# Fitting a minibinder to a dihydrolipoamide acyltransferase

A phenylalanine on one of the target's helices offers its aromatic ring to a binder, with leucines nearby and several arginines across the site. The target is the dihydrolipoamide acyltransferase (E2) component of a pyruvate/2-oxoglutarate dehydrogenase complex, or possibly one domain of it. The binder is a helical protein of 77 residues.

Target sequence: MILVKTEAGQQVLKDRSVPLSPRQRTAFILFDGKRSVDEVLASGTGIGREEIDQMVELGLLGPVAASKPAAPAPARAPVSEAPAAPAAASKAPAAPKPAEPAPPSGRSRQQRYKDAYPIATQLTGSLGLMGFRLNLQVEGTTSYEDLVALAPKIRAAVGAEKAAALDKALKD

Starting binder: SDFMDEFVRILGEAEDDEELARELRRLFRRIRREKGLSKSDAIEMILRWVNRFLDRFPEYADRLDHMIDVLLEISNQ

All structures and outcomes here come from computation, and no affinity has been measured. Each trial edits the working design, the best binder so far, and is compared with it.

## Around the target's Leu129 and Phe132

What does E13I+Y60V do, when binder Glu13 has no lasting target contact and Tyr60, in a loop, rests on target Leu129?

Prediction: The ranking is about the same, and the starting binder remains the working design. Ile13 also stays clear of the target, and Val60 only grazes Leu129, suggesting that the tyrosine ring adds little.

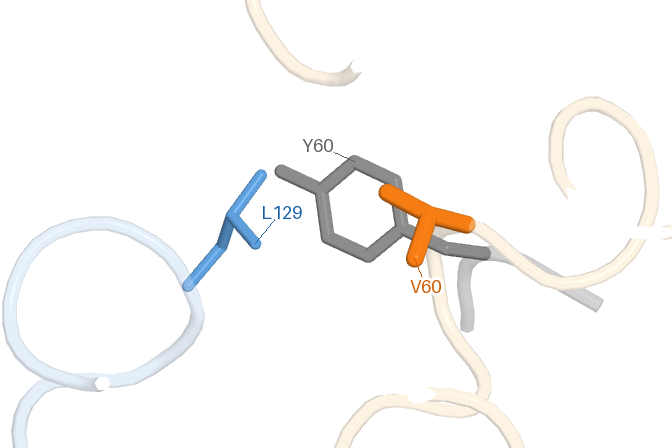
Y60V beside target Leu129, with the old side chain gray, the new one orange and target residues blue. In every panel, a dashed line is a polar contact in that particular model; the text follows the consensus of the predictions, so the two can differ.

Binder Arg56 hydrogen-bonds to the backbone of target Gly125, and Phe57 lies against target Gly128, Leu129 and Phe132. What follows from R56M+F57I?

Prediction: Binding is expected to hold level, so neither edit is kept. Met56 gives up the hydrogen bond but meets Phe132 and Asn135, while Ile57 loses Phe132. One nonpolar contact may replace the other.

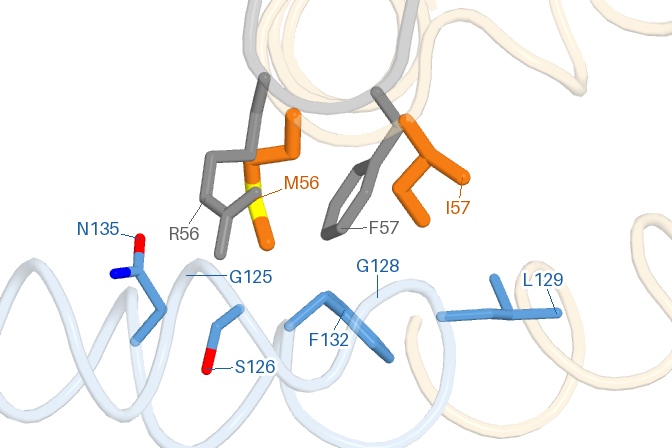
R56M+F57I near target Gly125, Gly128, Leu129, Phe132 and Asn135.

## Across both sides of the site

How does D5V+E44I fare? Binder Asp5 forms a salt bridge with target Arg133, while Glu44, in helix 3, forms one with target Arg35 and touches Leu30.

Prediction: It ranks about equally and is set aside. Both bridges go, though Val5 still touches Arg133 and Ile44 touches Leu30. Salt bridges near solvent often yield little net energy, which may apply here.

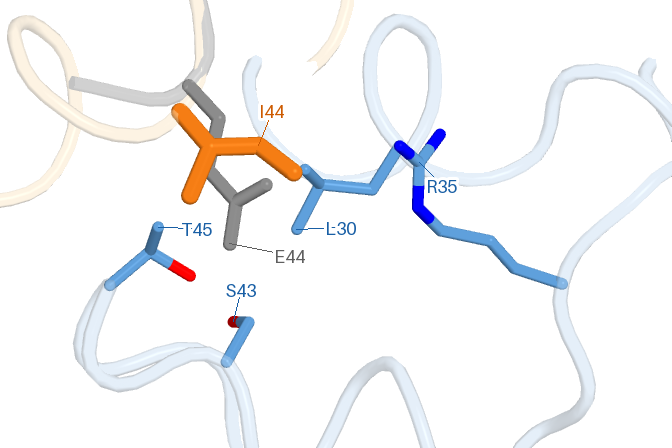
E44I near target Leu30 and Arg35.

Binder Arg52 touches target Phe132 and pairs with Glu139. In helix 4, Ile68 meets target Pro22, Arg25 and Thr26, and Leu72 meets target Leu13 and Ile29. What about R52F+I68M+L72F?

Prediction: The rank holds steady, and the working design stands. Phe52 exchanges its partners for target Leu136, Met68 keeps the same neighbors, and Phe72 adds target Lys5. Gains and losses may cancel.

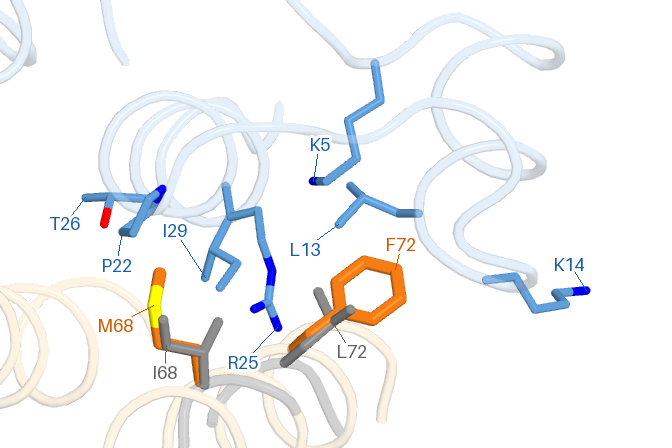
I68M+L72F among target Lys5, Leu13, Pro22, Arg25, Thr26 and Ile29.

What happens with V8A+L11E+F53W, given that binder Val8, Leu11 and Phe53 all touch target Leu129, and Phe53 also meets Phe132?

Prediction: Modelled binding is essentially unchanged, and the edits are dropped. Ala8 loses contact, Glu11 still reaches Leu129, and Trp53 retains both partners. The patch seems to have room for a larger ring.

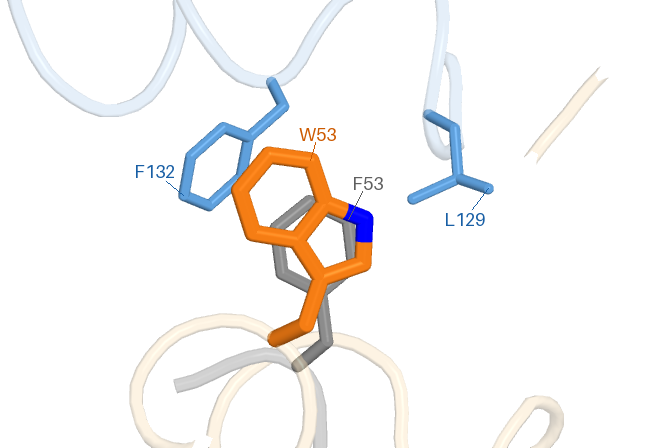
F53W against target Leu129 and Phe132.

Binder Leu20, in helix 2, makes no regular target contact, while Leu72 sits on target Leu13 and Ile29. How does L20I+L72F compare?

Prediction: The two designs rank alike, so nothing carries forward. Ile20 stays out of the interface. Phe72 adds target Phe28, but that extra packing brings no evident benefit in this pairing.

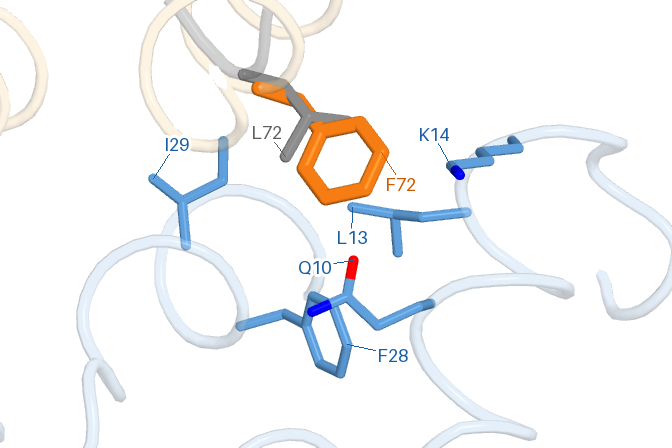
L72F near target Leu13, Phe28 and Ile29.

## The target's Arg35 and Leu30, with Leu129 across the site

What comes of E44Q+D69S+L72E? Binder Glu44 pairs with target Arg35, Asp69 pairs with target Arg16 and Arg25, and Leu72 touches target Leu13 and Ile29.

Prediction: The result is roughly a tie, and the edits are left behind. Gln44 hydrogen-bonds to Arg35 and Ser69 to Arg25, while Glu72 keeps the leucine's neighbors. Neutral hydrogen bonds may be adequate substitutes for these salt bridges.

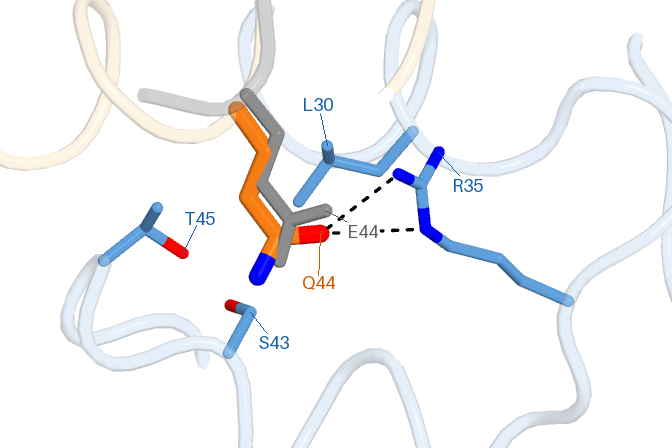
E44Q beside target Leu30, Arg35 and Ser43.

With binder Glu44 against target Leu30 and Arg35, and Tyr60 on target Leu129, what does E44H+Y60N do?

Prediction: No real shift in rank appears, and the starting binder stays. His44 touches Leu30 and hydrogen-bonds to Arg35, while Asn60 just brushes Leu129. Again, both the acid and the tyrosine ring look dispensable.

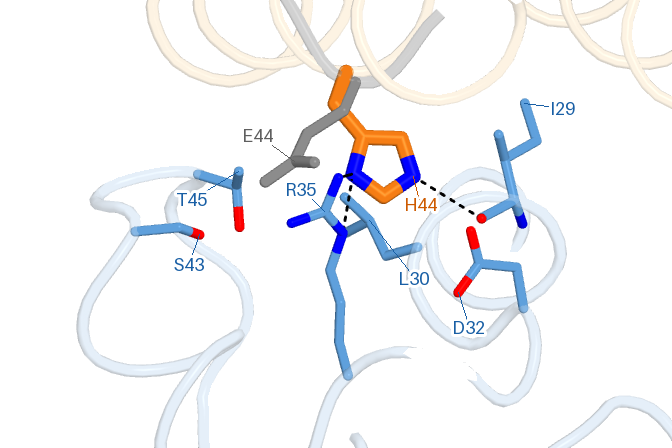
E44H near target Leu30 and Arg35.

E44L+F53Y alters that same glutamate along with binder Phe53, which lies on target Leu129 and Phe132. How does it rank?

Prediction: It ranks better and becomes the working design. Leu44 loses the salt bridge but keeps Leu30, a fitting nonpolar partner. Tyr53 adds packing on target Leu136 and hydrogen bonds to the backbone of Leu129 and Arg133. Either edit could contribute, as could new bonds from binder Arg56 to the target backbone.

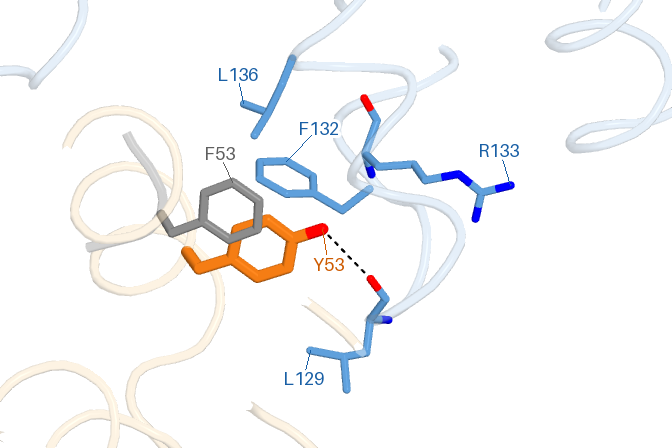
F53Y among target Leu129, Phe132, Arg133 and Leu136.

## Helices 1 and 3 of the binder

Binder Asp5 pairs with target Arg133, Arg48 hydrogen-bonds to the backbone of target Ser43, and Tyr53 sits on target Leu129, Phe132 and Leu136. What is the effect of D5N+R48H+Y53N?

Prediction: This variant is predicted to bind more weakly and is discarded. Asn5 hardly reaches Arg133, His48 touches target Gly44 without the hydrogen bond, and Asn53 loses contact. Removing the ring is a plausible cause, since Phe, Trp and Tyr all cover this patch, but its share is not isolated.

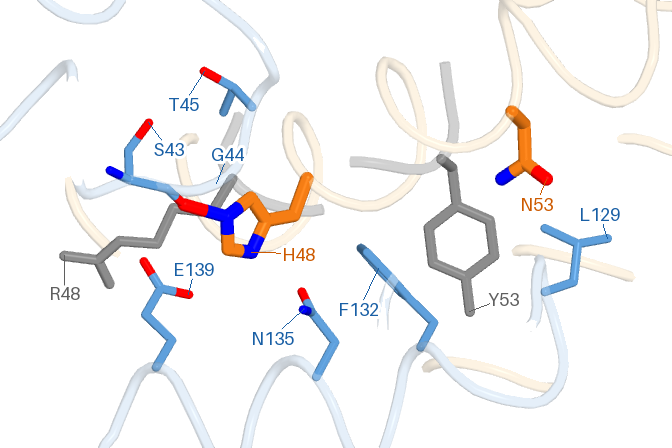
R48H+Y53N near target Ser43, Gly44, Leu129 and Phe132.

What about L11P+L44K, where binder Leu11 now only skims target Leu129 and Leu44 rests on target Leu30?

Prediction: The pair ranks worse, so both leucines stay. Pro11 makes no lasting contact, and Lys44 keeps Leu30 but brings a positive charge close to target Arg35. Repulsion could be responsible, as could proline disturbing helix 1.

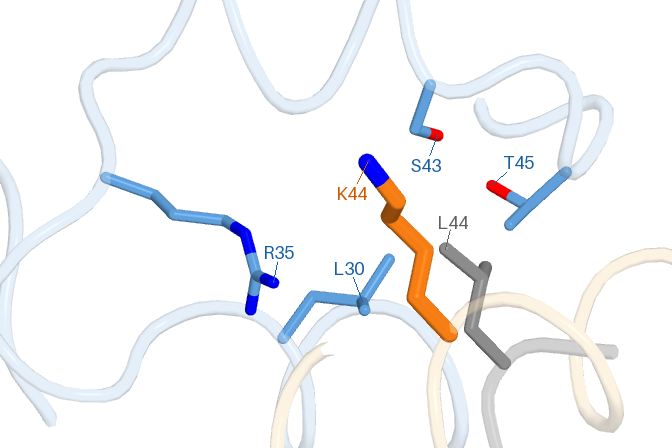
L44K beside target Leu30, Arg35 and Ser43.

## The target's Thr26, Ile29 and Phe132

Binder Leu47 covers target Thr26, Ile29 and Leu30. Tyr53 bonds to the backbone of target Leu129 and Arg133, and Leu72 touches target Leu13 and Ile29. Where does L47S+Y53F+L72F lead?

Prediction: The design is predicted to bind more tightly, and all three edits carry forward. Ser47 makes only glancing contact, and Phe53 keeps Leu129 and Phe132 without the hydrogen bonds. Phe72 spreads over target Gln10, Leu13, Lys14, Phe28 and Ile29. Since L72F brought no gain in earlier combinations, its ring may settle better with a small residue at 47.

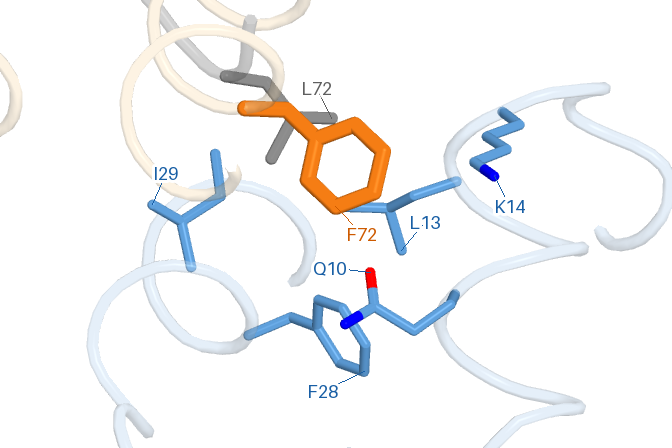
L72F among target Gln10, Leu13, Lys14, Phe28 and Ile29.

How does R52I+F53Y fare, with binder Arg52 touching target Phe132, Leu136 and Glu139, and Phe53 on target Leu129 and Phe132?

Prediction: It comes out about even and is not adopted. Ile52 keeps only Phe132, while Tyr53 regains the backbone hydrogen bonds. The ring may matter more than its hydroxyl, although losses at 52 could mask a benefit.

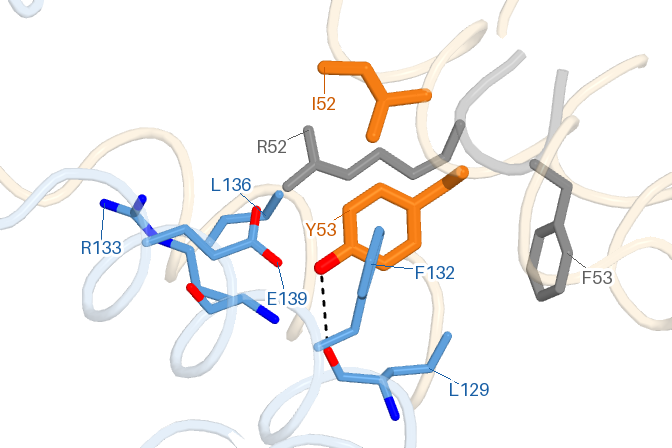
R52I+F53Y near target Leu129, Phe132, Arg133, Leu136 and Glu139.

Binder Ser47 lightly touches target Thr26 and Thr45, and Arg48 bonds to the backbone of target Ser43. What does S47R+R48N do?

Prediction: It is predicted to bind far worse, and the working design stands. Arg47 bonds to the Thr26 backbone and presses on target Ile29, Leu30 and Thr45, while Asn48 loses contact. Binder Leu44 also leaves Leu30. A bulky charge on a largely nonpolar patch may be costly, as may the loss of Arg48.

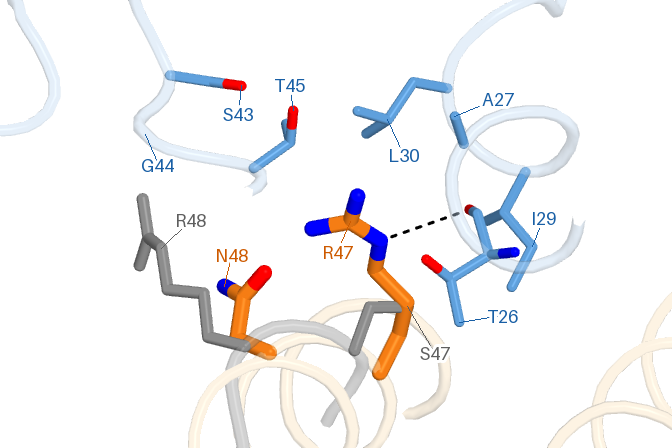
S47R+R48N near target Thr26, Ile29, Leu30, Ser43 and Thr45.

## The target's Leu129, Met130 and Arg25

What results from D2F+V8A in helix 1, where binder Asp2 has no stable target contact and Val8 touches target Leu129 and Met130?

Prediction: This pair ranks better and becomes the working design. Phe2 remains off the target, Ala8 keeps only Leu129, and binder Met4 gains target Phe132. The helix may sit differently, but the contacts do not clearly explain the gain, and V8A brought none in its earlier combination.

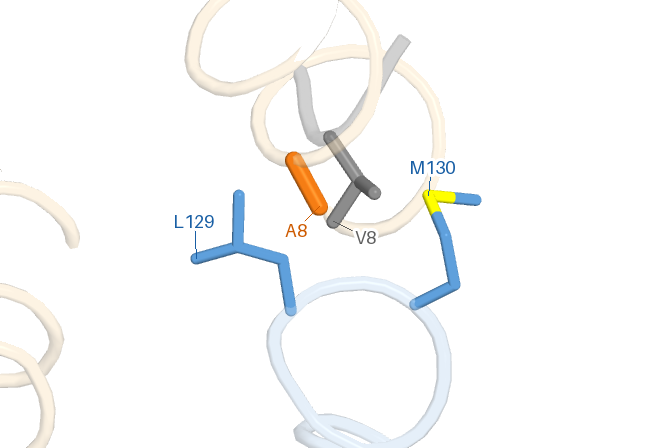
V8A beside target Leu129 and Met130.

Binder Arg52 lies against target Phe132, and Asp65 forms salt bridges with target Arg16 and Arg25. How does R52H+D65N compare?

Prediction: Weaker binding is predicted, so both edits are dropped. His52 loses contact, Asn65 keeps just a hydrogen bond to Arg25, and binder Arg56 lets go of target Gly125 and Phe132. Earlier replacements of Arg52 were tolerated, which points toward the lost charge at 65, though those replacements still touched the target.

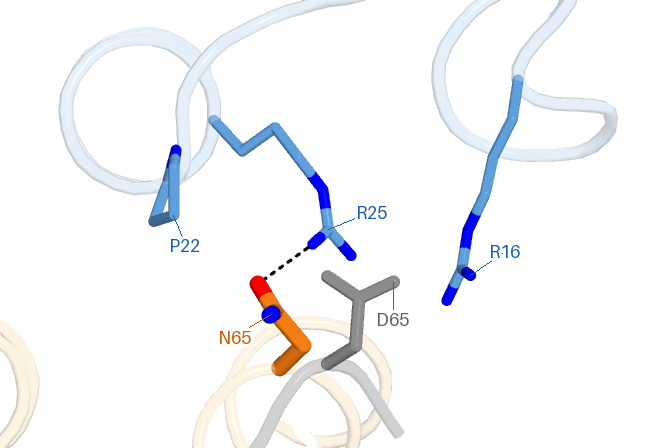
D65N near target Arg16, Pro22 and Arg25.

## What the target wants from a binder

The best design carries D2F+V8A+E44L+L47S+L72F, with position 53 back at phenylalanine. It ranks far better than the start, and its predicted interface is confident.

Final binder: SFFMDEFARILGEAEDDEELARELRRLFRRIRREKGLSKSDAILMISRWVNRFLDRFPEYADRLDHMIDVLFEISNQ

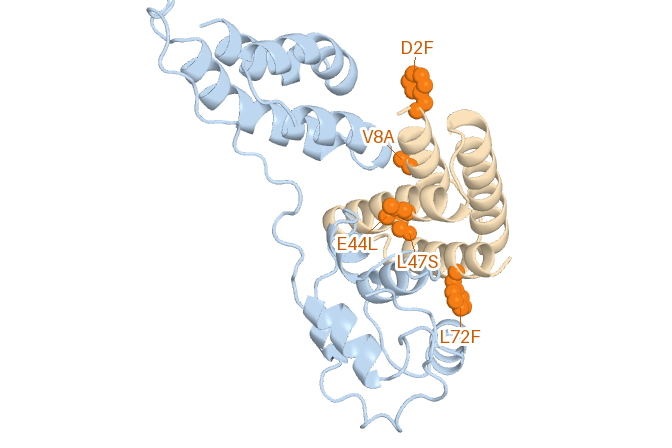
The final complex, with the target pale blue, the binder pale orange and side chains that differ from the start as orange spheres.

Every trial combines edits, so preferences at single positions are inferences. On the target's Leu129 and Phe132, the predictions favor an aromatic ring at binder position 53, with Met4, Ala8 and Phe57 packing nearby. On the other side, they favor Leu44 against target Leu30, and a small Ser47 together with Phe72 over target Leu13 and Ile29.

Among polar contacts, they favor keeping binder Asp65 facing target Arg16 and Arg25, and Arg48 reaching the backbone of target Ser43. Binder Asp41, Asp55 and Asn51 also engage target Arg35, Arg23 and Thr26, respectively, but go untested. Position 60 appears tolerant.

The predictions disfavor combinations that put a positive charge at binder position 44 or 47, proline in helix 1, a small polar residue at 53, or shorter side chains that lose their hold at 48 or 52.